The starting design was an 85-residue minibinder set against the biotin carboxyl carrier protein of acetyl-CoA carboxylase from Eubacteriales, with its first helix and first strand lying along the target's N-terminal region. All structures and binding effects described here were inferred by computation, not observed.

Target sequence: MNIKQIESLARIMSKNGLTTLEVSEGELKISIKKEVSQVVVQSPTPKATVTEISQSMKNDIILEDNKTEKNGFSFNGLKEITSPIAGVFYASPSPDSPAFVKVGDKVKKGDVLCIIEAMKLMNELTADKDGEIADVCVTNEQIVEYGQTLFTLY

Starting binder sequence: SPRRRLMRQYRRIFYQLKPWARRRFRRNYQRARRAGVRGARHMRSLFIIIFTLQGQRYLILLLFAPDRRHRPRLIYYRAAPLPPQ

Predicted structure:
């Protein structure tokens, strides 16, 4: 276990005013609680929380892929990336950060382009194809609808 | 509004925790590769992160796997508040 990793978590907790922070990865569990100002590294225990999370994951894991008919072709021959859900568009990871992408950026399949917040869930929207950003069709914090064009690509 | 301010902070926290988890996955993956662990290319790590902000519990799930260039790739995530319990 790298102590710098734990210090980074504690810094994130303190900077953001968290009162608790728990991180689990496999058998490892890190738990930080403000009241005692201590970091406890524990072996993870079993399963109960995982059952609740697993049920939620089923509802949110939509590995839907149908590139055949939704190839994103537009009026002017540019490829389109559309919103898969209705929600709030965010162009950047935070107000203090630059946008994920801007016009002229080259993107690869899997690159994060934006966030769509829907029903209290944050959903990263990734590029489903390689290309160059031709236009960003919406603005930060704009409400978008299912199927609304967010980006066009060359 | 208080809700908008909270959602902004939650998003900021998410993007502080994601790079932390990504770096941890990279270190563990690179260690496994250097040790010659067979099947390291199929390594997956699920990070389950729960924190309390202003009395409300939040969940972040991050699932990492290596890409063909041996870099961490986020293949699934979820970020949501948890019910009060």
């Amino acid at each position: 276990m790298n102590i710098k990793q734990i210090e980074s978590l504690a810094r994130i907790m303190s900077k953001n005013g968290l009162t608790t922070l728990e991180v689990s990865e496999g058998e490892l569990k890190i738990s930080i609680k403000k009241e005692v100002s201590q970091v406890v590294v524990q072996s993870p225990t079993p399963k109960a929380t995982v059952t609740e999370i697993s049920q939620s994951m089923k509802n949110d894991i939509i590995l839907e892929d149908n590139k055949t008919e939704k190839n994103g072709f537009s009026f002017n021959g540019l490829k389109e990336i559309t919103s898969p859900i209705a929600g709030v568009f965010y162009a950047s990871p935070s107000p203090d950060s630059p946008a994920f992408v801007k016009v002229g950026d080259k993107v690869k399949k899997g690159d994060v382009l934006c966030i769509i917040e829907a029903m209290k869930l944050m959903n990263e929207l990734t590029a489903d194809k390689d290309g160059e950003i031709a236009d960003v069709c919406v603005t930060n914090e704009q409400i978008v609808e299912y199927g609304q064009t967010l980006f066009t690509l060359y | 509004s208080p809700r908008r301010r909270l959602m902004r902070q939650y998003r900021r926290i998410f993007y502080q925790l994601k790079p932390w988890a990504r770096r941890r996955f990279r270190r563990n993956y690179q260690r496994a590769r250097r040790a010659g662990v067979r099947g390291a290319r199929h390594m997956r790590s699920l990070f389950i992160i729960i924190f309390t902000l202003q009395g409300q519990r939040y969940l972040i799930l991050l699932l990492f796997a290596p890409d063909r260039r041996h870099r961490p790739r986020l293949i699934y995530y979820r970020a949501a508040p948890l019910p009060p319990q």

Binder residues Ile48, Ile50 and Thr52 paired, backbone to backbone, with the target strand from Thr19 to Ser24. From the binder's helix, Trp20 rested against target Gln5, Leu9, Val23 and Ile30. The early turns of that helix and the binder's third strand also reached the target's C-terminal half. Each step changed the running best, initially this design.

Step 1 made R24V, and modelled binding moved sharply downward relative to the running best. In the binder's helix, Arg24 had hydrogen-bonded to target Gln5 and formed a salt bridge with Glu25. The variant could not be placed reliably, perhaps because valine lacks arginine's reach and charge.

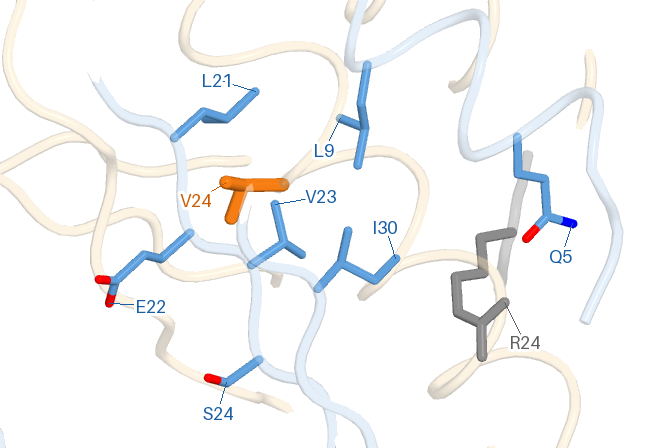
R24V on the earlier pose near target Gln5, Leu9 and Val23, with the old side chain gray, the new one orange and target residues blue. In every panel, a dashed line is a polar contact in that particular model; the description keeps to bonds found in a majority of the models.

Step 2 combined F51I and R69G, giving a variant predicted to bind far less strongly than the running best. The binder's first-strand Phe51 had covered target Leu18 and Leu21, whereas loop residue Arg69 had no regular partner. No dependable pose emerged. Reduced hydrophobic packing was a plausible cause, although neither change was isolated.

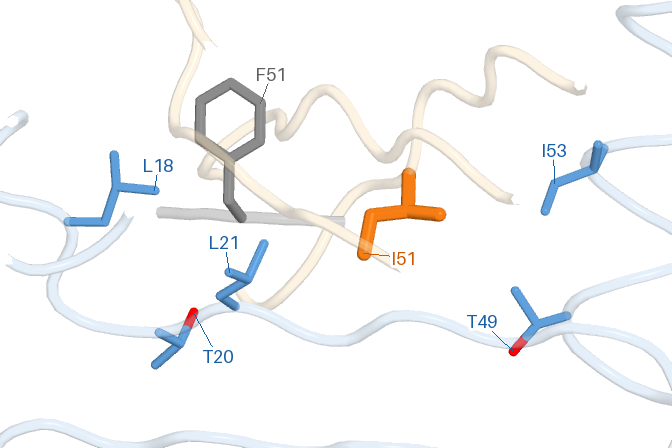
F51I on the earlier pose, with target Leu18, Thr20 and Leu21.

Step 3 introduced S45T, which was computed to bind far worse than the running best. Ser45, in the binder's first strand, had hydrogen-bonded to target Glu25. Threonine keeps the hydroxyl, so that contact did not readily explain why the pose became uncertain.

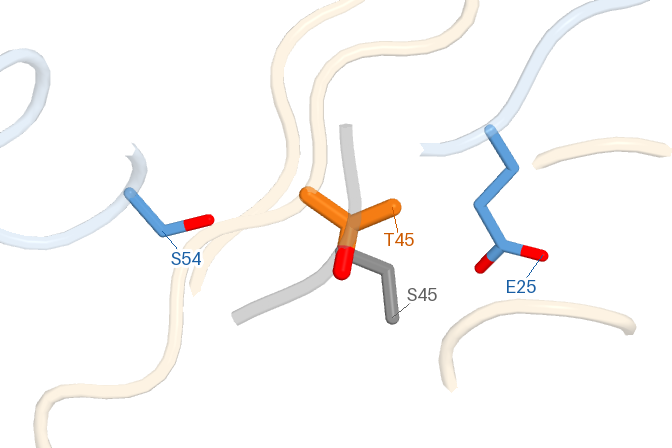
S45T with target Glu25 and Ser54.

Step 4 paired R11L with R69Q: a large predicted impairment. The binder's helical Arg11 had lain against target Tyr90, Pro93, Ile115 and Met122, and the variant found no clear placement. Leucine may have been too short to span that patch, but the loop change could also have contributed.

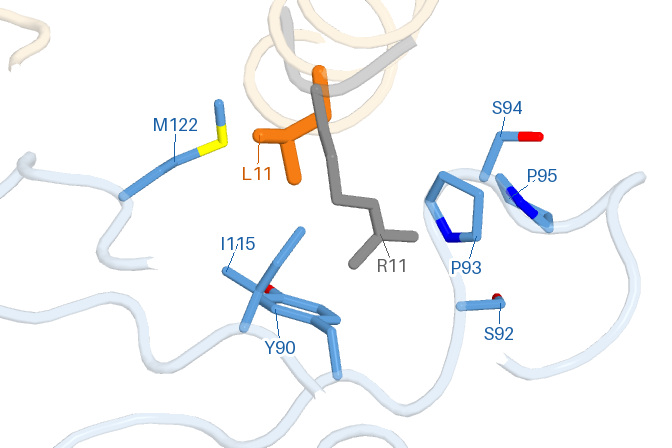
R11L on the earlier pose, with target Tyr90, Pro93, Ile115 and Met122.

In step 5, the expected effect of I13V with R78V was much weaker binding. The binder's helical Ile13 had touched target Asn16 and Leu18, while its third-strand Arg78 had met target Ser56 and Leu121 and formed a salt bridge with Asp60. Either shortening could have accounted for the unresolved pose.

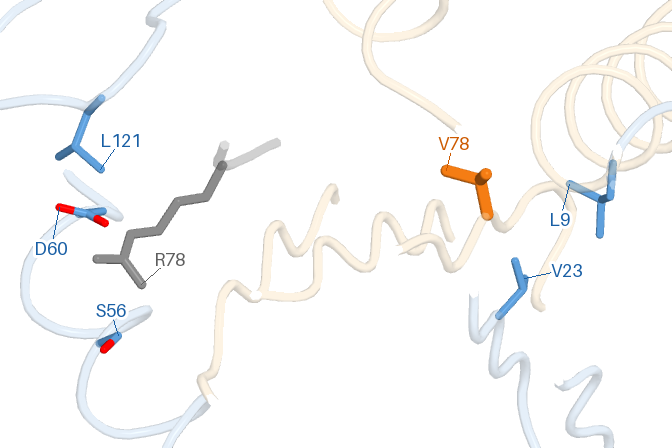
R78V on the earlier pose, with target Ser56, Asp60 and Leu121.

After S45P and F47D in step 6, modelled binding fell steeply. Both binder positions had contacted target Glu25, and no trustworthy arrangement remained. Proline may have distorted the strand, or aspartate may have repelled the glutamate.

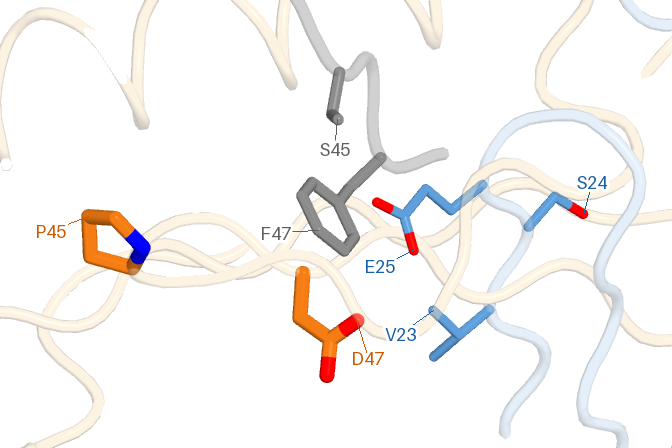
F47D and S45P on the earlier pose, with target Val23, Ser24 and Glu25.

In step 7, the Y15L variant was predicted to bind more strongly than the running best and replaced it. The binder's helical Tyr15 had contacted target Pro93, Phe100 and Ile115 and hydrogen-bonded to Glu124. Leu15 held no lasting contact, and the complex adopted a different pose. The gain may therefore have come from the rearrangement.

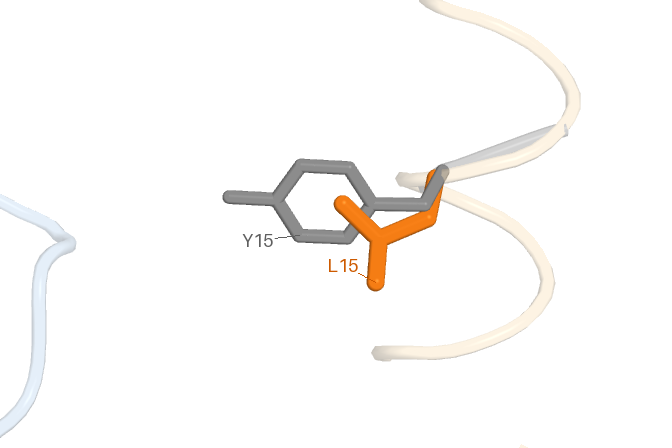
Y15L, with the old binder laid onto the new pose and no target residue near enough to draw.

Step 8 added N28K, which was computed to bind far worse than the new running best. Asn28, in the binder's helix, had only grazed target Glu25. Although lysine could complement that charge, the variant had no reliable pose, a result the contacts left unexplained.

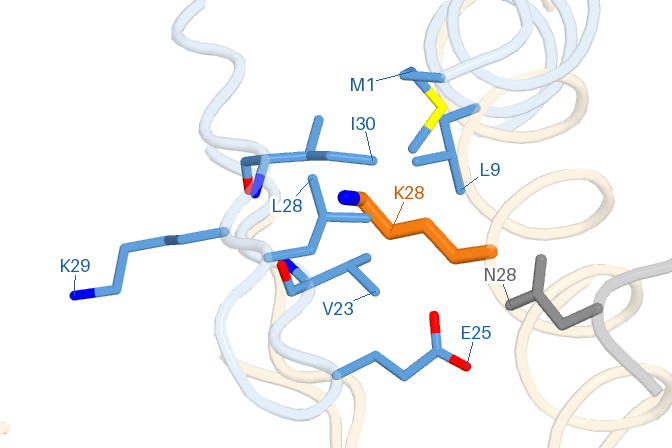
N28K on the earlier pose, with target Val23, Glu25 and Leu28.

Step 9 tested I49N: a severe impairment in the model. Ile49, in the binder's first strand, had rested on target Val23. Placement became doubtful, probably because a polar amide suits that hydrophobic neighbor poorly.

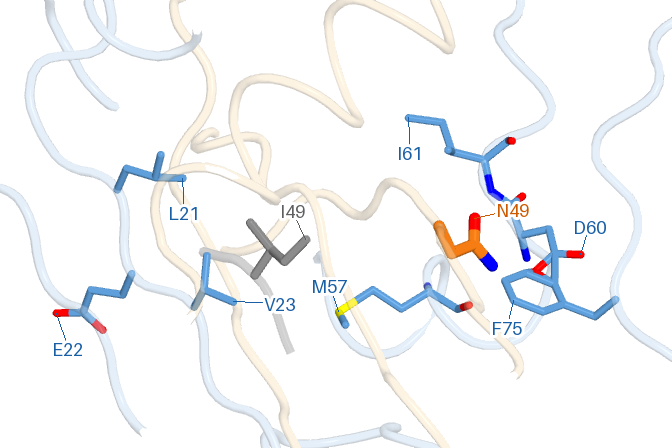
I49N on the earlier pose, with target Leu21, Glu22 and Val23.

In step 10, the expected effect of L15Y with N28K was much weaker binding. Restoring tyrosine at the binder's disengaged position 15 did not recover a defined pose for the Lys28 variant, consistent with steps 7 and 8.

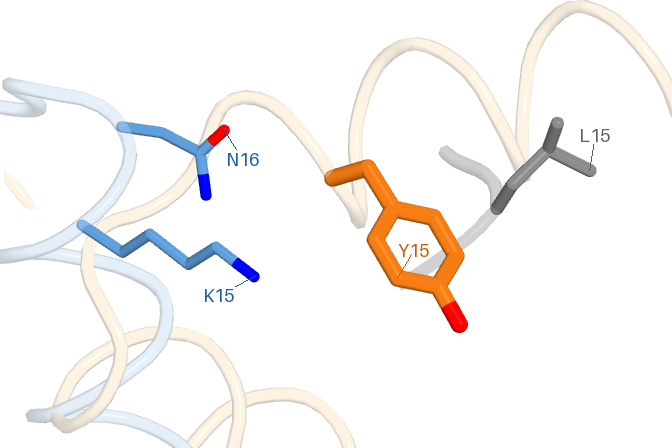
L15Y on the earlier pose, with target Lys15 and Asn16.

After R8N and I49K in step 11, computed binding dropped far below the running best. The binder's helical Arg8 had no persistent contact by then, whereas Ile49 still met target Val23. The pose was indeterminate. Together with step 9, this suggested a need for a nonpolar residue at position 49, though R8N was not tested separately.

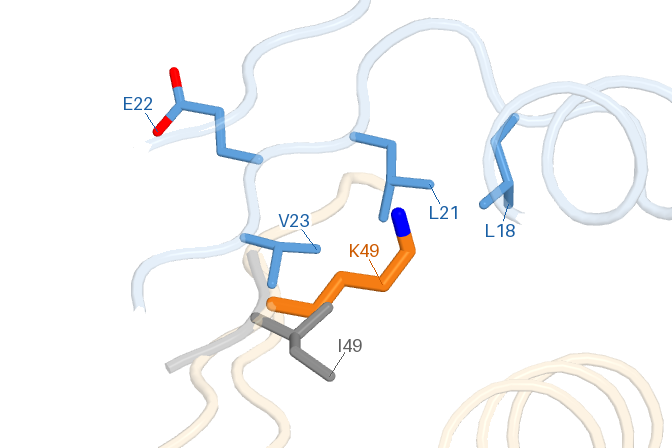
I49K on the earlier pose, with target Leu21, Glu22 and Val23.

In step 12, the variant carrying N28K and I50K was predicted to bind more strongly than the running best, and both changes were retained. Binder Lys28 formed a salt bridge with target Glu25, and first-strand Lys50 preserved the backbone hydrogen bond to target Glu22. The pose shifted, and binder Arg24 lost its packing against target Gln5. Because N28K alone had fared badly on this background, I50K evidently made the difference in the pair. Added positive charge near the acidic target strand may have helped, although Lys50 showed no salt bridge.

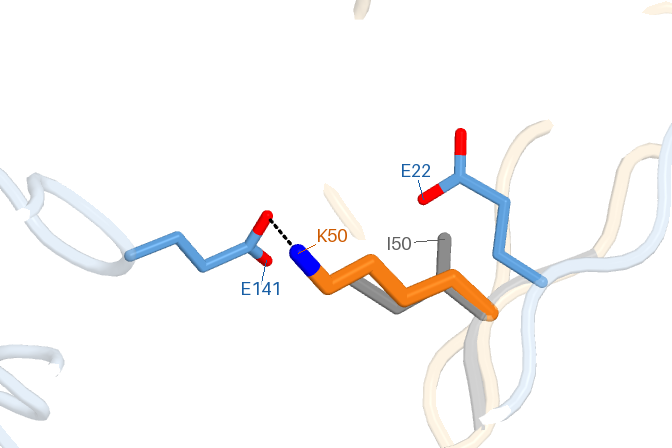
I50K, with the old binder laid onto the new pose beside target Glu22 and Glu141.

Step 13 made L17E, which was modelled to bind worse than the running best. This position in the binder's helix touched target Ile12 before and after, with some movement of the pose. A carboxylate was presumably a poorer partner than leucine for that nonpolar side chain.

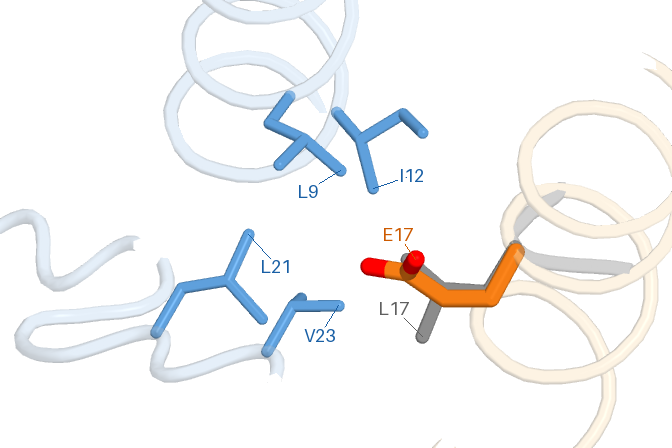
L17E in the new pose, with target Leu9, Ile12 and Leu21.

Step 14 joined I13Y with A79R: a large predicted loss. Binder Ile13 had leaned on target Asn16, while third-strand Ala79 had no consistent partner. The variant could not be positioned with confidence. Tyrosine may have crowded the helix contact, but the two effects were not separated.

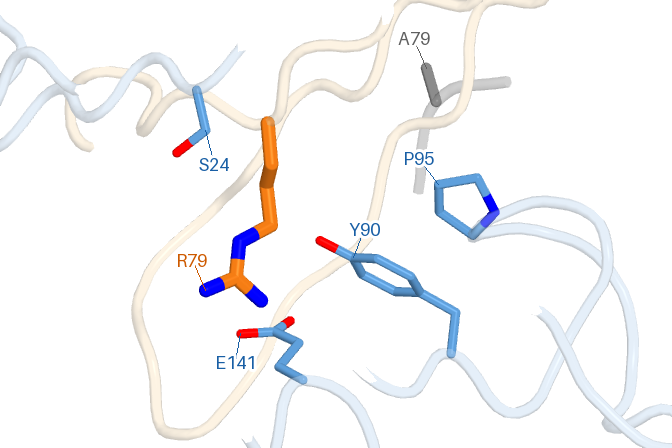
A79R on the earlier pose, with target Ser24, Tyr90, Pro95 and Glu141.

In step 15, A80L was expected to make binding neither appreciably stronger nor weaker, and it was not kept. The pose moved, but neither side chain at this position in the binder's third strand engaged the target steadily.

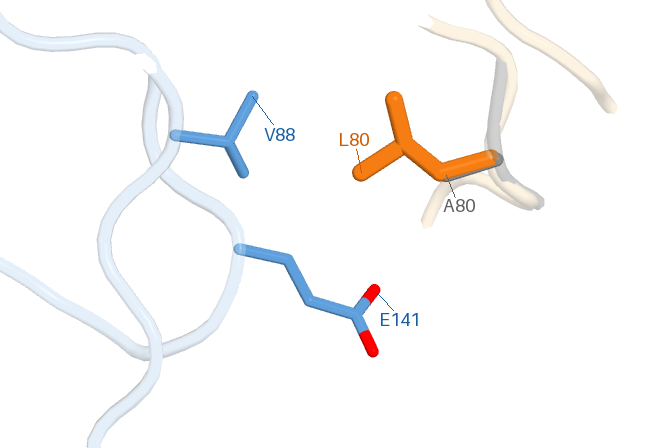
A80L in the new pose, with target Val88 and Glu141.

After Y10L and R27Y in step 16, modelled binding moved upward, and both changes were carried forward. In the binder's helix, Tyr10 had lacked a stable target contact, and Arg27 had merely brushed target Asn2 and Gln5. Neither replacement gained a regular partner. The pose was different, but local contacts did not explain the gain or assign it to either change.

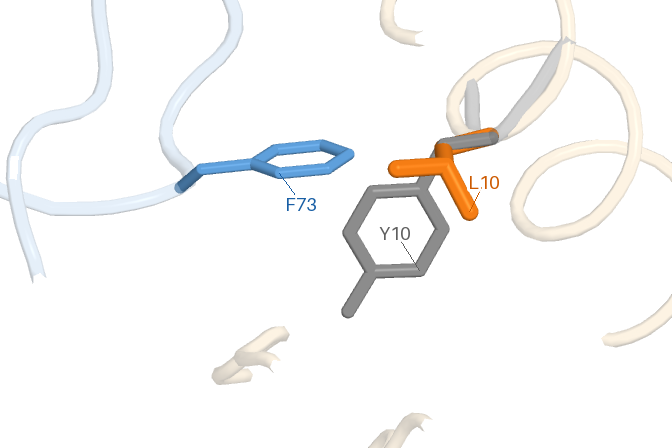
Y10L in the new pose, with target Phe73.

In step 17, the S45R variant was predicted to bind about as strongly as the running best, which stayed in place. Binder Arg45 still lay against target Glu25 in a shifted pose, exchanging serine's hydrogen bond for a salt bridge. The two interactions were apparently of similar value here.

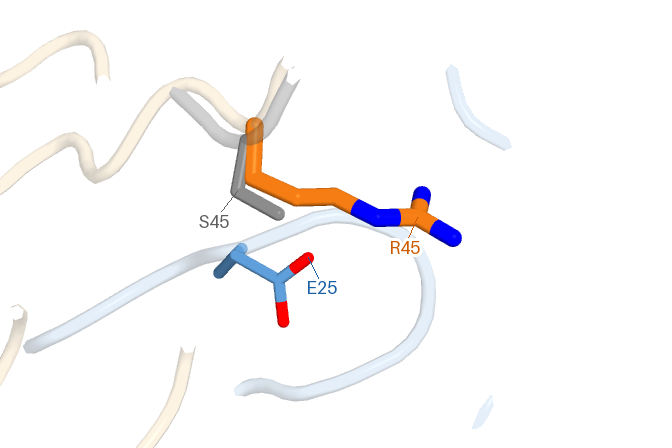
S45R in the new pose, with target Glu25.

The best design overall came from step 16 and carried Y10L, Y15L, R27Y, N28K and I50K. Its predicted binding was far better than that of the start, and its interface was modelled with confidence.

Final binder sequence: SPRRRLMRQLRRIFLQLKPWARRRFRYKYQRARRAGVRGARHMRSLFIIKFTLQGQRYLILLLFAPDRRHRPRLIYYRAAPLPPQ

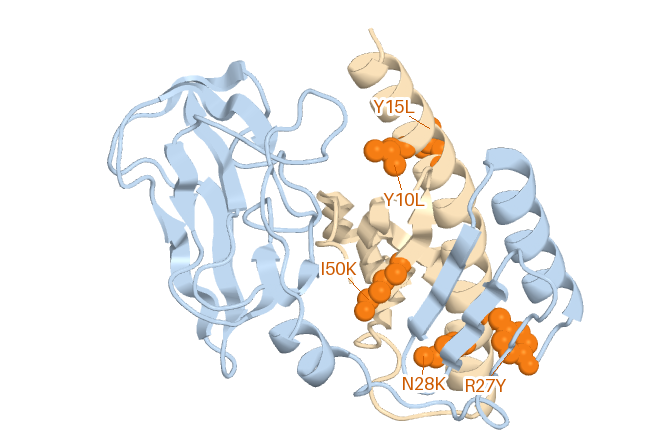
The final complex, with the target pale blue, the binder pale orange and side chains that differ from the start as orange spheres.

The predictions favored a binder centered on the target's N-terminal helix and strand. Binder positions 48, 50 and 52 supplied backbone pairing, and Thr52 added a hydrogen bond to target Thr20. Hydrophobic side chains flanked this seam: Ile49 against target Val23, Phe51 against Leu18 and Leu21, and Leu53 against Leu18. On the binder's helix, Leu17 covered target Ile12, Ile13 met target Asn16, and the large ring of Trp20, never varied, spanned target Leu9, Val23 and Ile30. The initial contacts with the target's C-terminal half did not persist.

Around this core, the preferred design used polar or long basic side chains. Binder Gln9 and Gln16 hydrogen-bonded to target Asn16, and binder Arg24 reached target Leu28. Target Glu25 accepted serine or arginine at binder position 45, and lysine at 28 only when Lys50 accompanied it. Leucine was preferred to tyrosine at 15. The predictions argued against polar or charged replacements at 17 and 49, valine at 24 and threonine at 45. On the weaker evidence of paired changes, they also disfavored shrinking Phe51, resizing Ile13, or placing proline or an acid opposite target Glu25.